# Minibinder mutants against a Burkholderiales DUF2158 domain-containing protein

Target, the DUF2158 domain-containing protein: MAIKLAVGDVVELKSGGPLLTVVKDRVEQGSKFVQVAWFDGAAVLKQEVLPKDSLQVKGVKPSPEGAAVPTAE

Starting binder: SFWRYLSIRERMRIIRRKFKNGEISANEALQMLMALFINLMLRKEGIKVLGAEGNPREDSEELIEFLEELRKIYPQFEALYRAAKKILQ

A model of the two together, with the target as the first chain:
């Protein structure tokens, strides 16, 4: 089941990696994909289309309504 | 999530507090400020973002000021500081 995402949300891959920002919901692809953006280590803006199921929400506090537990440290 | 409903100013205040209190590292703060920068870029492009209330110019200036403070101590903030001044001013 895909998590609910909005433009501006901060997410990360469930497998790890940098923080990603949702820039577009890909509704035309069945609402199962989002376009995300981030800066790489050289401060170059990157964008990618990813399945919502590969993502978890990065938040200040966890909640059962779709917030992800931070994985730092 | 709770974070998406916070204004940019509120998000910056939380990041500043957590970094000052040692709850997040400098690298974690950098990641969070990079995400804020992208939110401000989206607003500048006219894209609707939750938490977009407030004055975009003032929010951009506040981000730049915070990055200026951080880059004086933590070199990892230098590239984002320069990008923010170039793109958001």
């Amino acid at each position: 089941m895909a998590i609910k995402l909005a433009v501006g949300d901060v997410v990360e891959l469930k497998s790890g990696g940098p923080l990603l920002t949702v820039v577009k919901d890909r509704v035309e692809q069945g609402s199962k994909f989002v376009q995300v953006a981030w800066f790489d280590g050289a401060a170059v803006l990157k964008q990618e289309v990813l399945p919502k199921d590969s993502l978890q929400v990065k938040g200040v506090k966890p909640s059962p309504e779709g917030a992800a537990v931070p994985t730092a440290e | 999530s709770f974070w998406r409903y916070l204004s940019i100013r509120e998000r910056m205040r939380i990041i500043r507090r957590k970094f000052k209190n040692g709850e997040i590292s400098a690298n974690e703060a950098l990641q969070m400020l990079m995400a804020l920068f992208i939110n401000l870029m989206l607003r500048k492009e006219g894209i609707k973002v939750l938490g977009a209330e407030g004055n975009p110019r003032e929010d951009s200036e506040e981000l730049i000021e915070f990055l200026e403070e951080l880059r004086k101590i933590y070199p990892q903030f230098e590239a984002l500081y320069r990008a923010a001044k170039k793109i958001l001013q």

All structures and binding effects here were computed rather than measured, so even the plausible ones are only predictions.

## The N-terminal loop and helix 2

When we introduced W3E, we saw looser predicted binding than for the starting design. Binder W3, in the N-terminal loop, had rested against target V60, and the mutant could not be placed reliably on the target. A charged glutamate was probably a poor substitute for a broad aromatic ring beside valine.

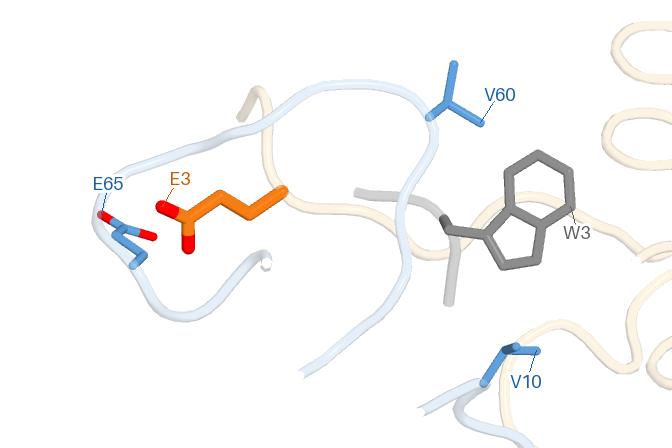
W3E laid onto the earlier design's pose near target V10, V60 and E65, with the old side chain gray, the new one orange and target residues blue. Dashes in these pictures mark polar contacts in a single prediction; the discussion ignores those that don't recur across predictions.

I38T/K48S was evaluated for its effect on binding, and the prediction was strongly unfavorable. Binder I38, on helix 2, had nestled among target T21, A37, W38, F39 and L45, while binder K48, in a loop, only grazed target V7. No dependable pose remained. Putting a smaller, polar threonine into this largely hydrophobic patch was the likelier cause, though the mutations were not tested separately.

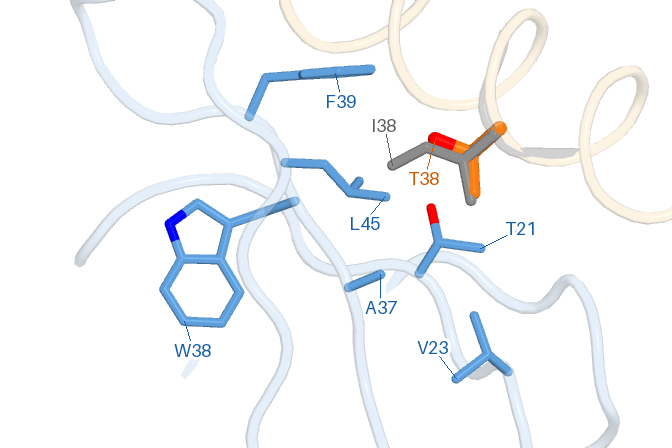
I38T laid onto the earlier design's pose, with target T21, V23, A37, W38, F39 and L45.

When Q31M was introduced, predicted binding weakened. Binder Q31, on helix 2, had lain against target P18 and L19 and hydrogen-bonded to the L19 backbone. Methionine has a similar reach but no amide to donate a hydrogen bond, which may explain why the mutant's placement became uncertain.

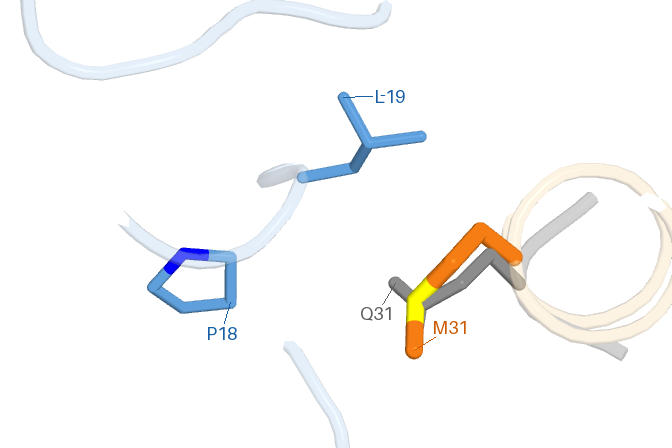
Q31M beside target P18 and L19.

With R4Y/A35L installed, the binder was predicted to be far inferior. Binder R4 had formed a salt bridge with target D9, packed against it and hydrogen-bonded to the backbone of target K4. Binder A35, on helix 2, had touched target V10. Tyrosine removed the positive charge and leucine may have crowded V10, so either could account for the lack of a reliable pose.

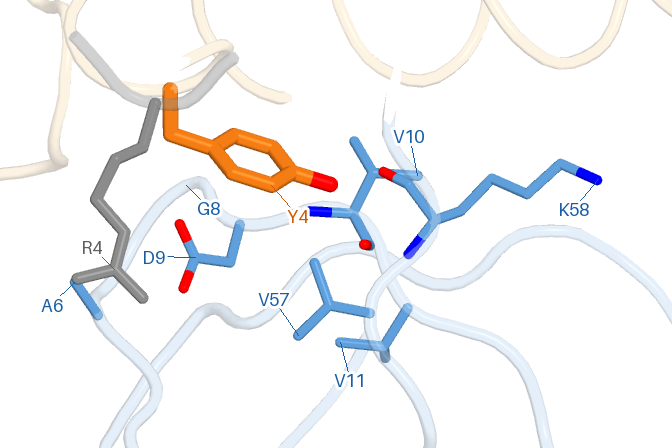
R4Y laid onto the earlier design's pose, with target A6, G8, D9, V10, V11, V57 and K58.

Judged against the best design so far, the E28Q mutant's predicted hold was neither firmer nor looser. Neither side chain at this helix 2 position kept a lasting contact with the target, so removing the charge apparently mattered little. The mutation was not kept.

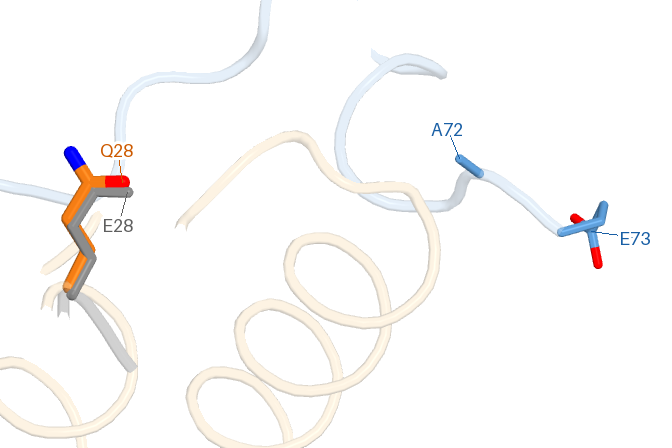
E28Q with target A72 and E73.

Introducing R4A/K48R gave much looser predicted binding, with no trustworthy pose. Alanine could supply neither of binder R4's polar contacts, to target D9 and the K4 backbone. K48R preserved the charge at a position that only skimmed target V7, which made the loss of R4 the more likely explanation.

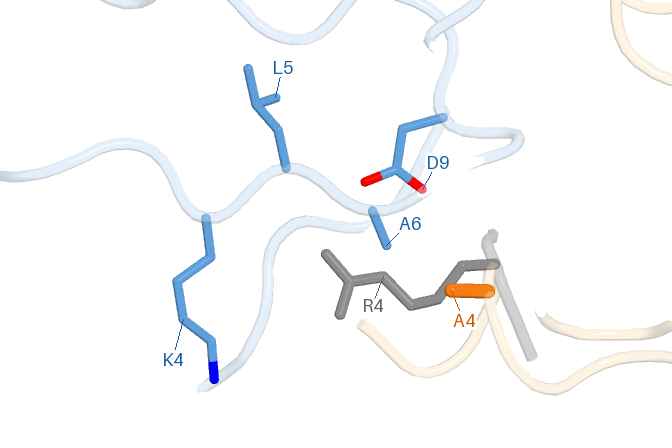
R4A with target K4, L5, A6 and D9.

## The loop after helix 2

L50I was evaluated next, and the computed call was strongly favorable. Binder L50 had only brushed target A6 and V7. In a shifted pose, I50 packed against target A6 and G8, and its backbone hydrogen-bonded to that of target V7. Binder V49 also settled against V7, while binder N39 lost its hydrogen bond to the target G8 backbone.

Isoleucine branches close to the main chain and favors an extended conformation, which may have helped the two backbones pair. This mutant became the best design so far.

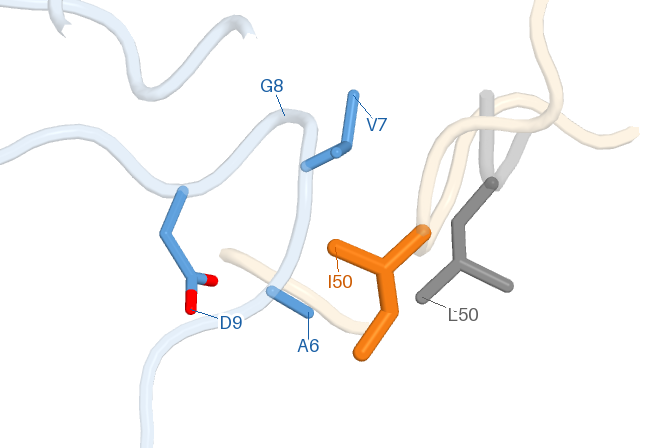
L50I beside target A6, V7, G8 and D9.

When E10A/I50P was introduced into that design, predicted binding weakened sharply and the pose became uncertain. Binder E10, on helix 1, had no stable target contact. Proline lacks a backbone NH and restricts the chain's shape, so it plausibly disrupted the pairing of binder position 50 with target V7 and the packing on A6 and G8. A contribution from E10A could not be excluded.

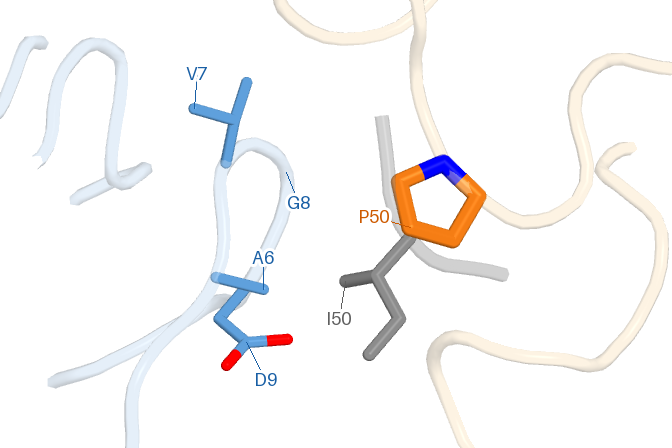
I50P beside target A6, V7, G8 and D9.

## The rim and the central patch

With F2L/A83V installed, the binder was predicted to be superior. Neither position 2, in the N-terminal loop, nor position 83, on helix 4, touched the target consistently before or after, so the contacts did not explain the gain. Both mutations were carried forward with L50I.

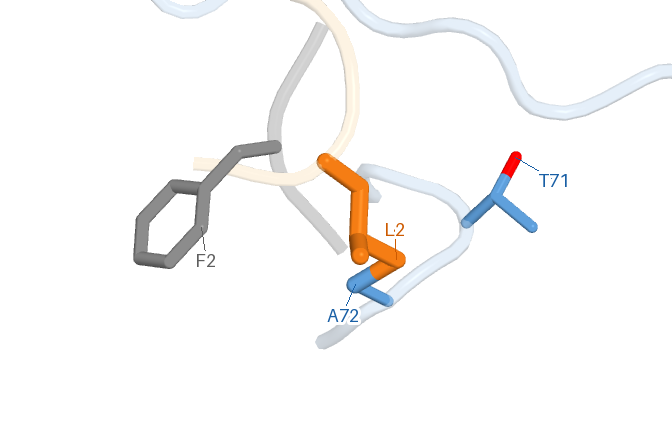
F2L with target T71 and A72.

Relative to this new best design so far, the M32D mutant's modelled hold was looser. Binder M32, on helix 2, had lain at the edge of target L19. Aspartate formed a salt bridge with target K58, and binder N39 regained its hydrogen bond to the target G8 backbone. However, binder I50 lost its packing on target A6 and G8 and its backbone bond to V7. The new polar contacts apparently did not make up for that loss.

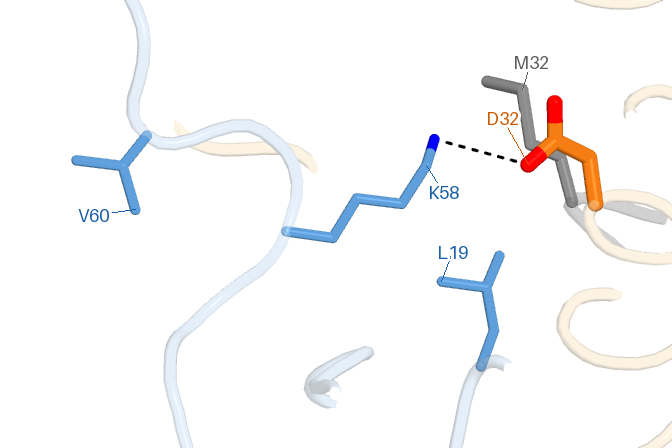
M32D with target L19, K58 and V60.

When we introduced L2W/I38S, predicted binding was far looser, and no reliable pose emerged. Binder L2 had made no persistent target contact, whereas binder I38 had filled the patch around target A37, W38 and F39. Small, polar serine probably left that surface poorly covered. This echoed the threonine mutant, although both carried a second mutation.

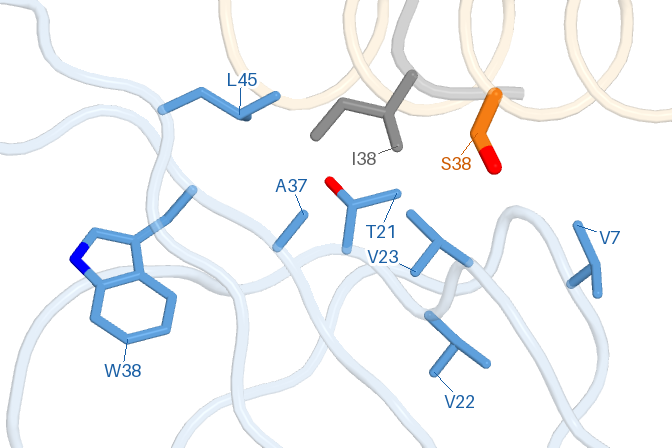
I38S with target V7, T21, V22, V23, A37, W38 and L45.

K18L/E23G was evaluated, and the predicted effect was strongly unfavorable. On binder helix 1, position 18 traded a faint contact with target K61 for one with target A68. Position 23, in a loop, had no regular target contact in either form. Hydrogen bonds even appeared from binder R4 and N39 to the backbones of target K4 and G8, respectively, so the contacts left the drop unexplained.

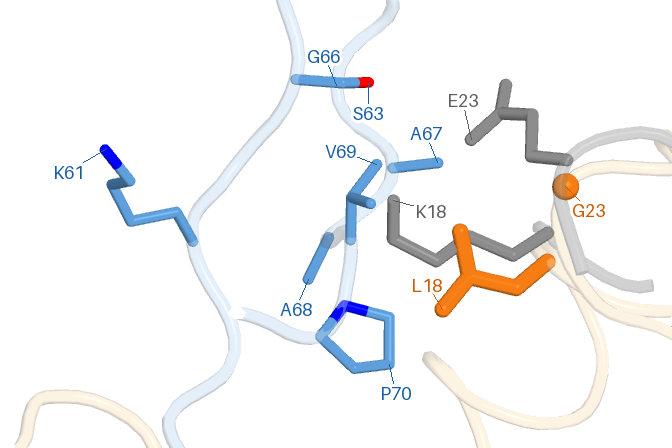
K18L/E23G with target K61, S63 and G66 through P70.

## Helices 2 and 4 around target F39

When F37L/A79K was introduced, predicted binding improved. Binder L37 kept the contact that phenylalanine had made with target F39, and binder M41 and V83 now packed against that ring too. On binder helix 4, A79 had hardly reached target A43, whereas the longer K79 lay against target A42.

The smaller leucine may have let its neighbors close around F39, and lysine's hydrocarbon stem could suit the small, nonpolar A42. Neither mutation was tested alone, and both joined the best design so far.

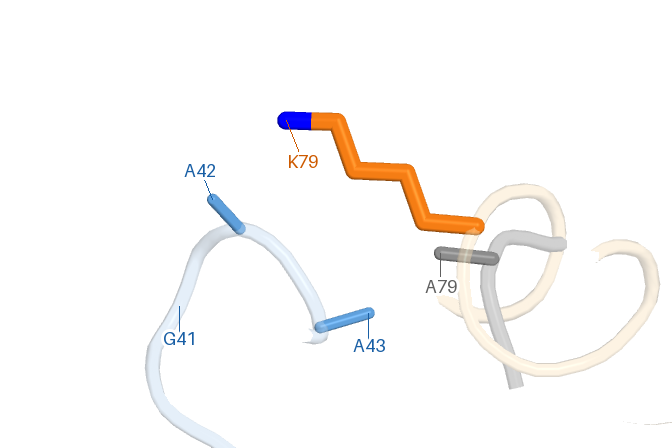
A79K beside target G41, A42 and A43.

With L37Y/L42K installed, the binder was predicted to be much inferior and could not be positioned with confidence. Binder L37 had contacted target F39, and binder L42, also on helix 2, had covered target V23. Lysine may have brought a charge onto a nonpolar surface. Phenylalanine had been accommodated at position 37 earlier, so any harm from tyrosine might reflect its hydroxyl or the now closer neighbors.

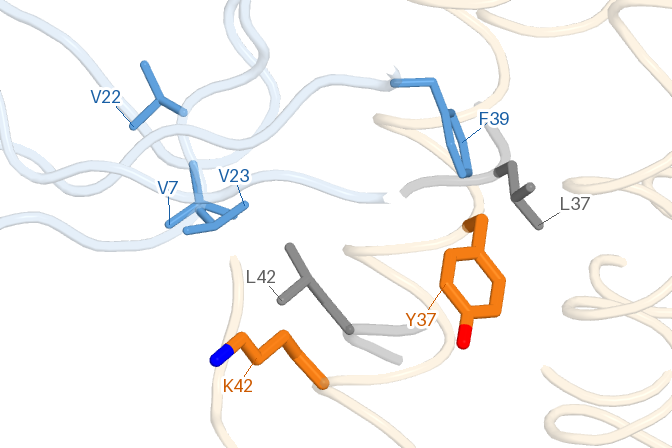
L37Y/L42K with target V7, V22, V23 and F39.

## The binder's N-terminus

Against the best design so far, the S1W/R4V mutant's predicted hold was much looser. Binder S1 had grazed target A67, and tryptophan found no lasting partner. Binder V4 still touched target D9 but lacked arginine's salt bridge to it and the hydrogen bond to the target K4 backbone. The pose moved, and binder I50 came away from target G8. As in the other R4 mutants, the missing guanidinium group was a likely cause, though it was never tested in isolation.

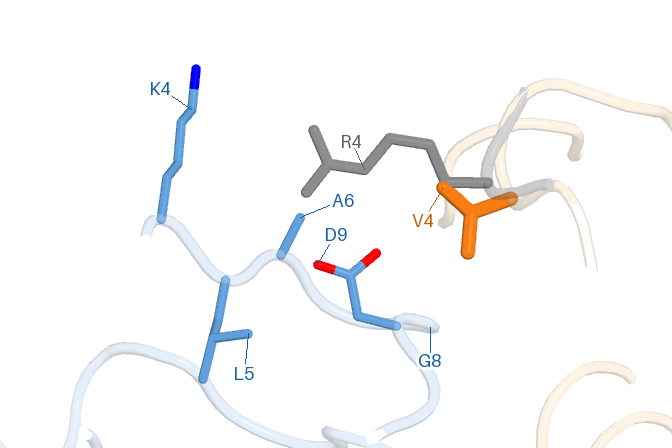
R4V with target K4, L5, A6, G8 and D9.

Introducing W3M gave far looser predicted binding. Binder W3 had by then only a slight contact with target V10, and methionine merely brushed target A72 in an altered pose. Such light contacts did not explain so large a drop. Since glutamate had also fared worse here, the tryptophan ring may have helped to organize the binder's N-terminal loop.

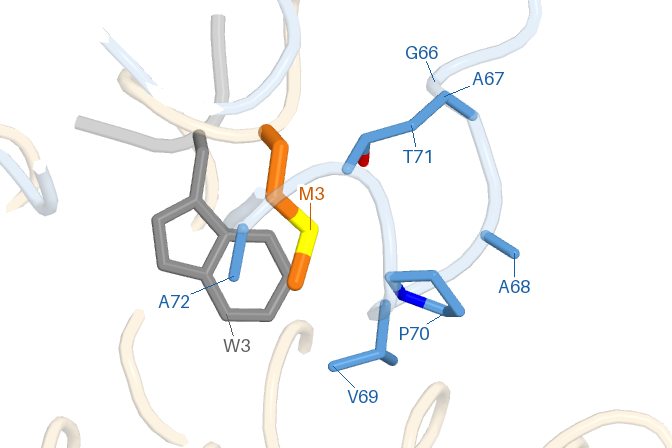
W3M with target G66 through A72.

## What the target wants

The best design overall carried F2L/F37L/L50I/A79K/A83V and was predicted to bind far better than the starting design, with a confidently modelled interface.

Final binder: SLWRYLSIRERMRIIRRKFKNGEISANEALQMLMALLINLMLRKEGIKVIGAEGNPREDSEELIEFLEELRKIYPQFEKLYRVAKKILQ

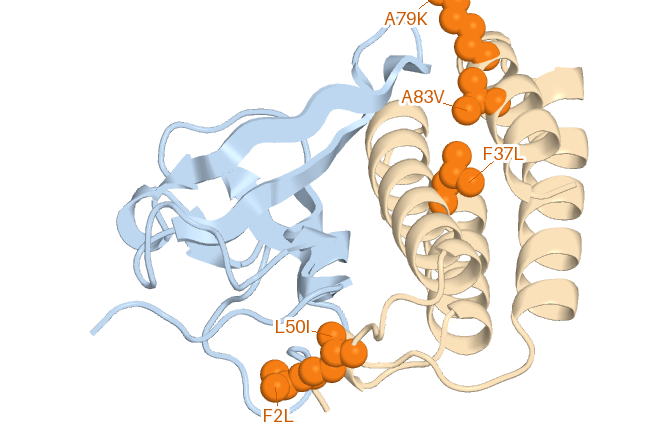
The final complex, with the target pale blue, the binder pale orange and side chains that differ from the start shown as orange spheres.

The predictions favored a hydrophobic center. Binder I38 covered target T21, A37, W38, F39 and L45, while binder M34, L37, M41 and V83 surrounded target F39. At the margins, binder A35 met target V10, L42 met target V23, and K79 reached target A42.

Around this center, they favored arginine at binder position 4 for target D9 and the K4 backbone, and glutamine at 31 for the target L19 backbone. The clearest gain from a single mutation came from isoleucine at 50, which paired its backbone with target V7 as binder V49 packed alongside. Tryptophan at 3 was also preferred despite its light contact.

The predictions argued against replacing binder W3 or Q31, and against gaining a salt bridge at 32 at the expense of the I50 contacts. With less certainty, because these mutations came in pairs, they also disfavored losing R4, small polar residues at 38, proline at 50, added bulk at 35, tyrosine at 37 and a charge at 42.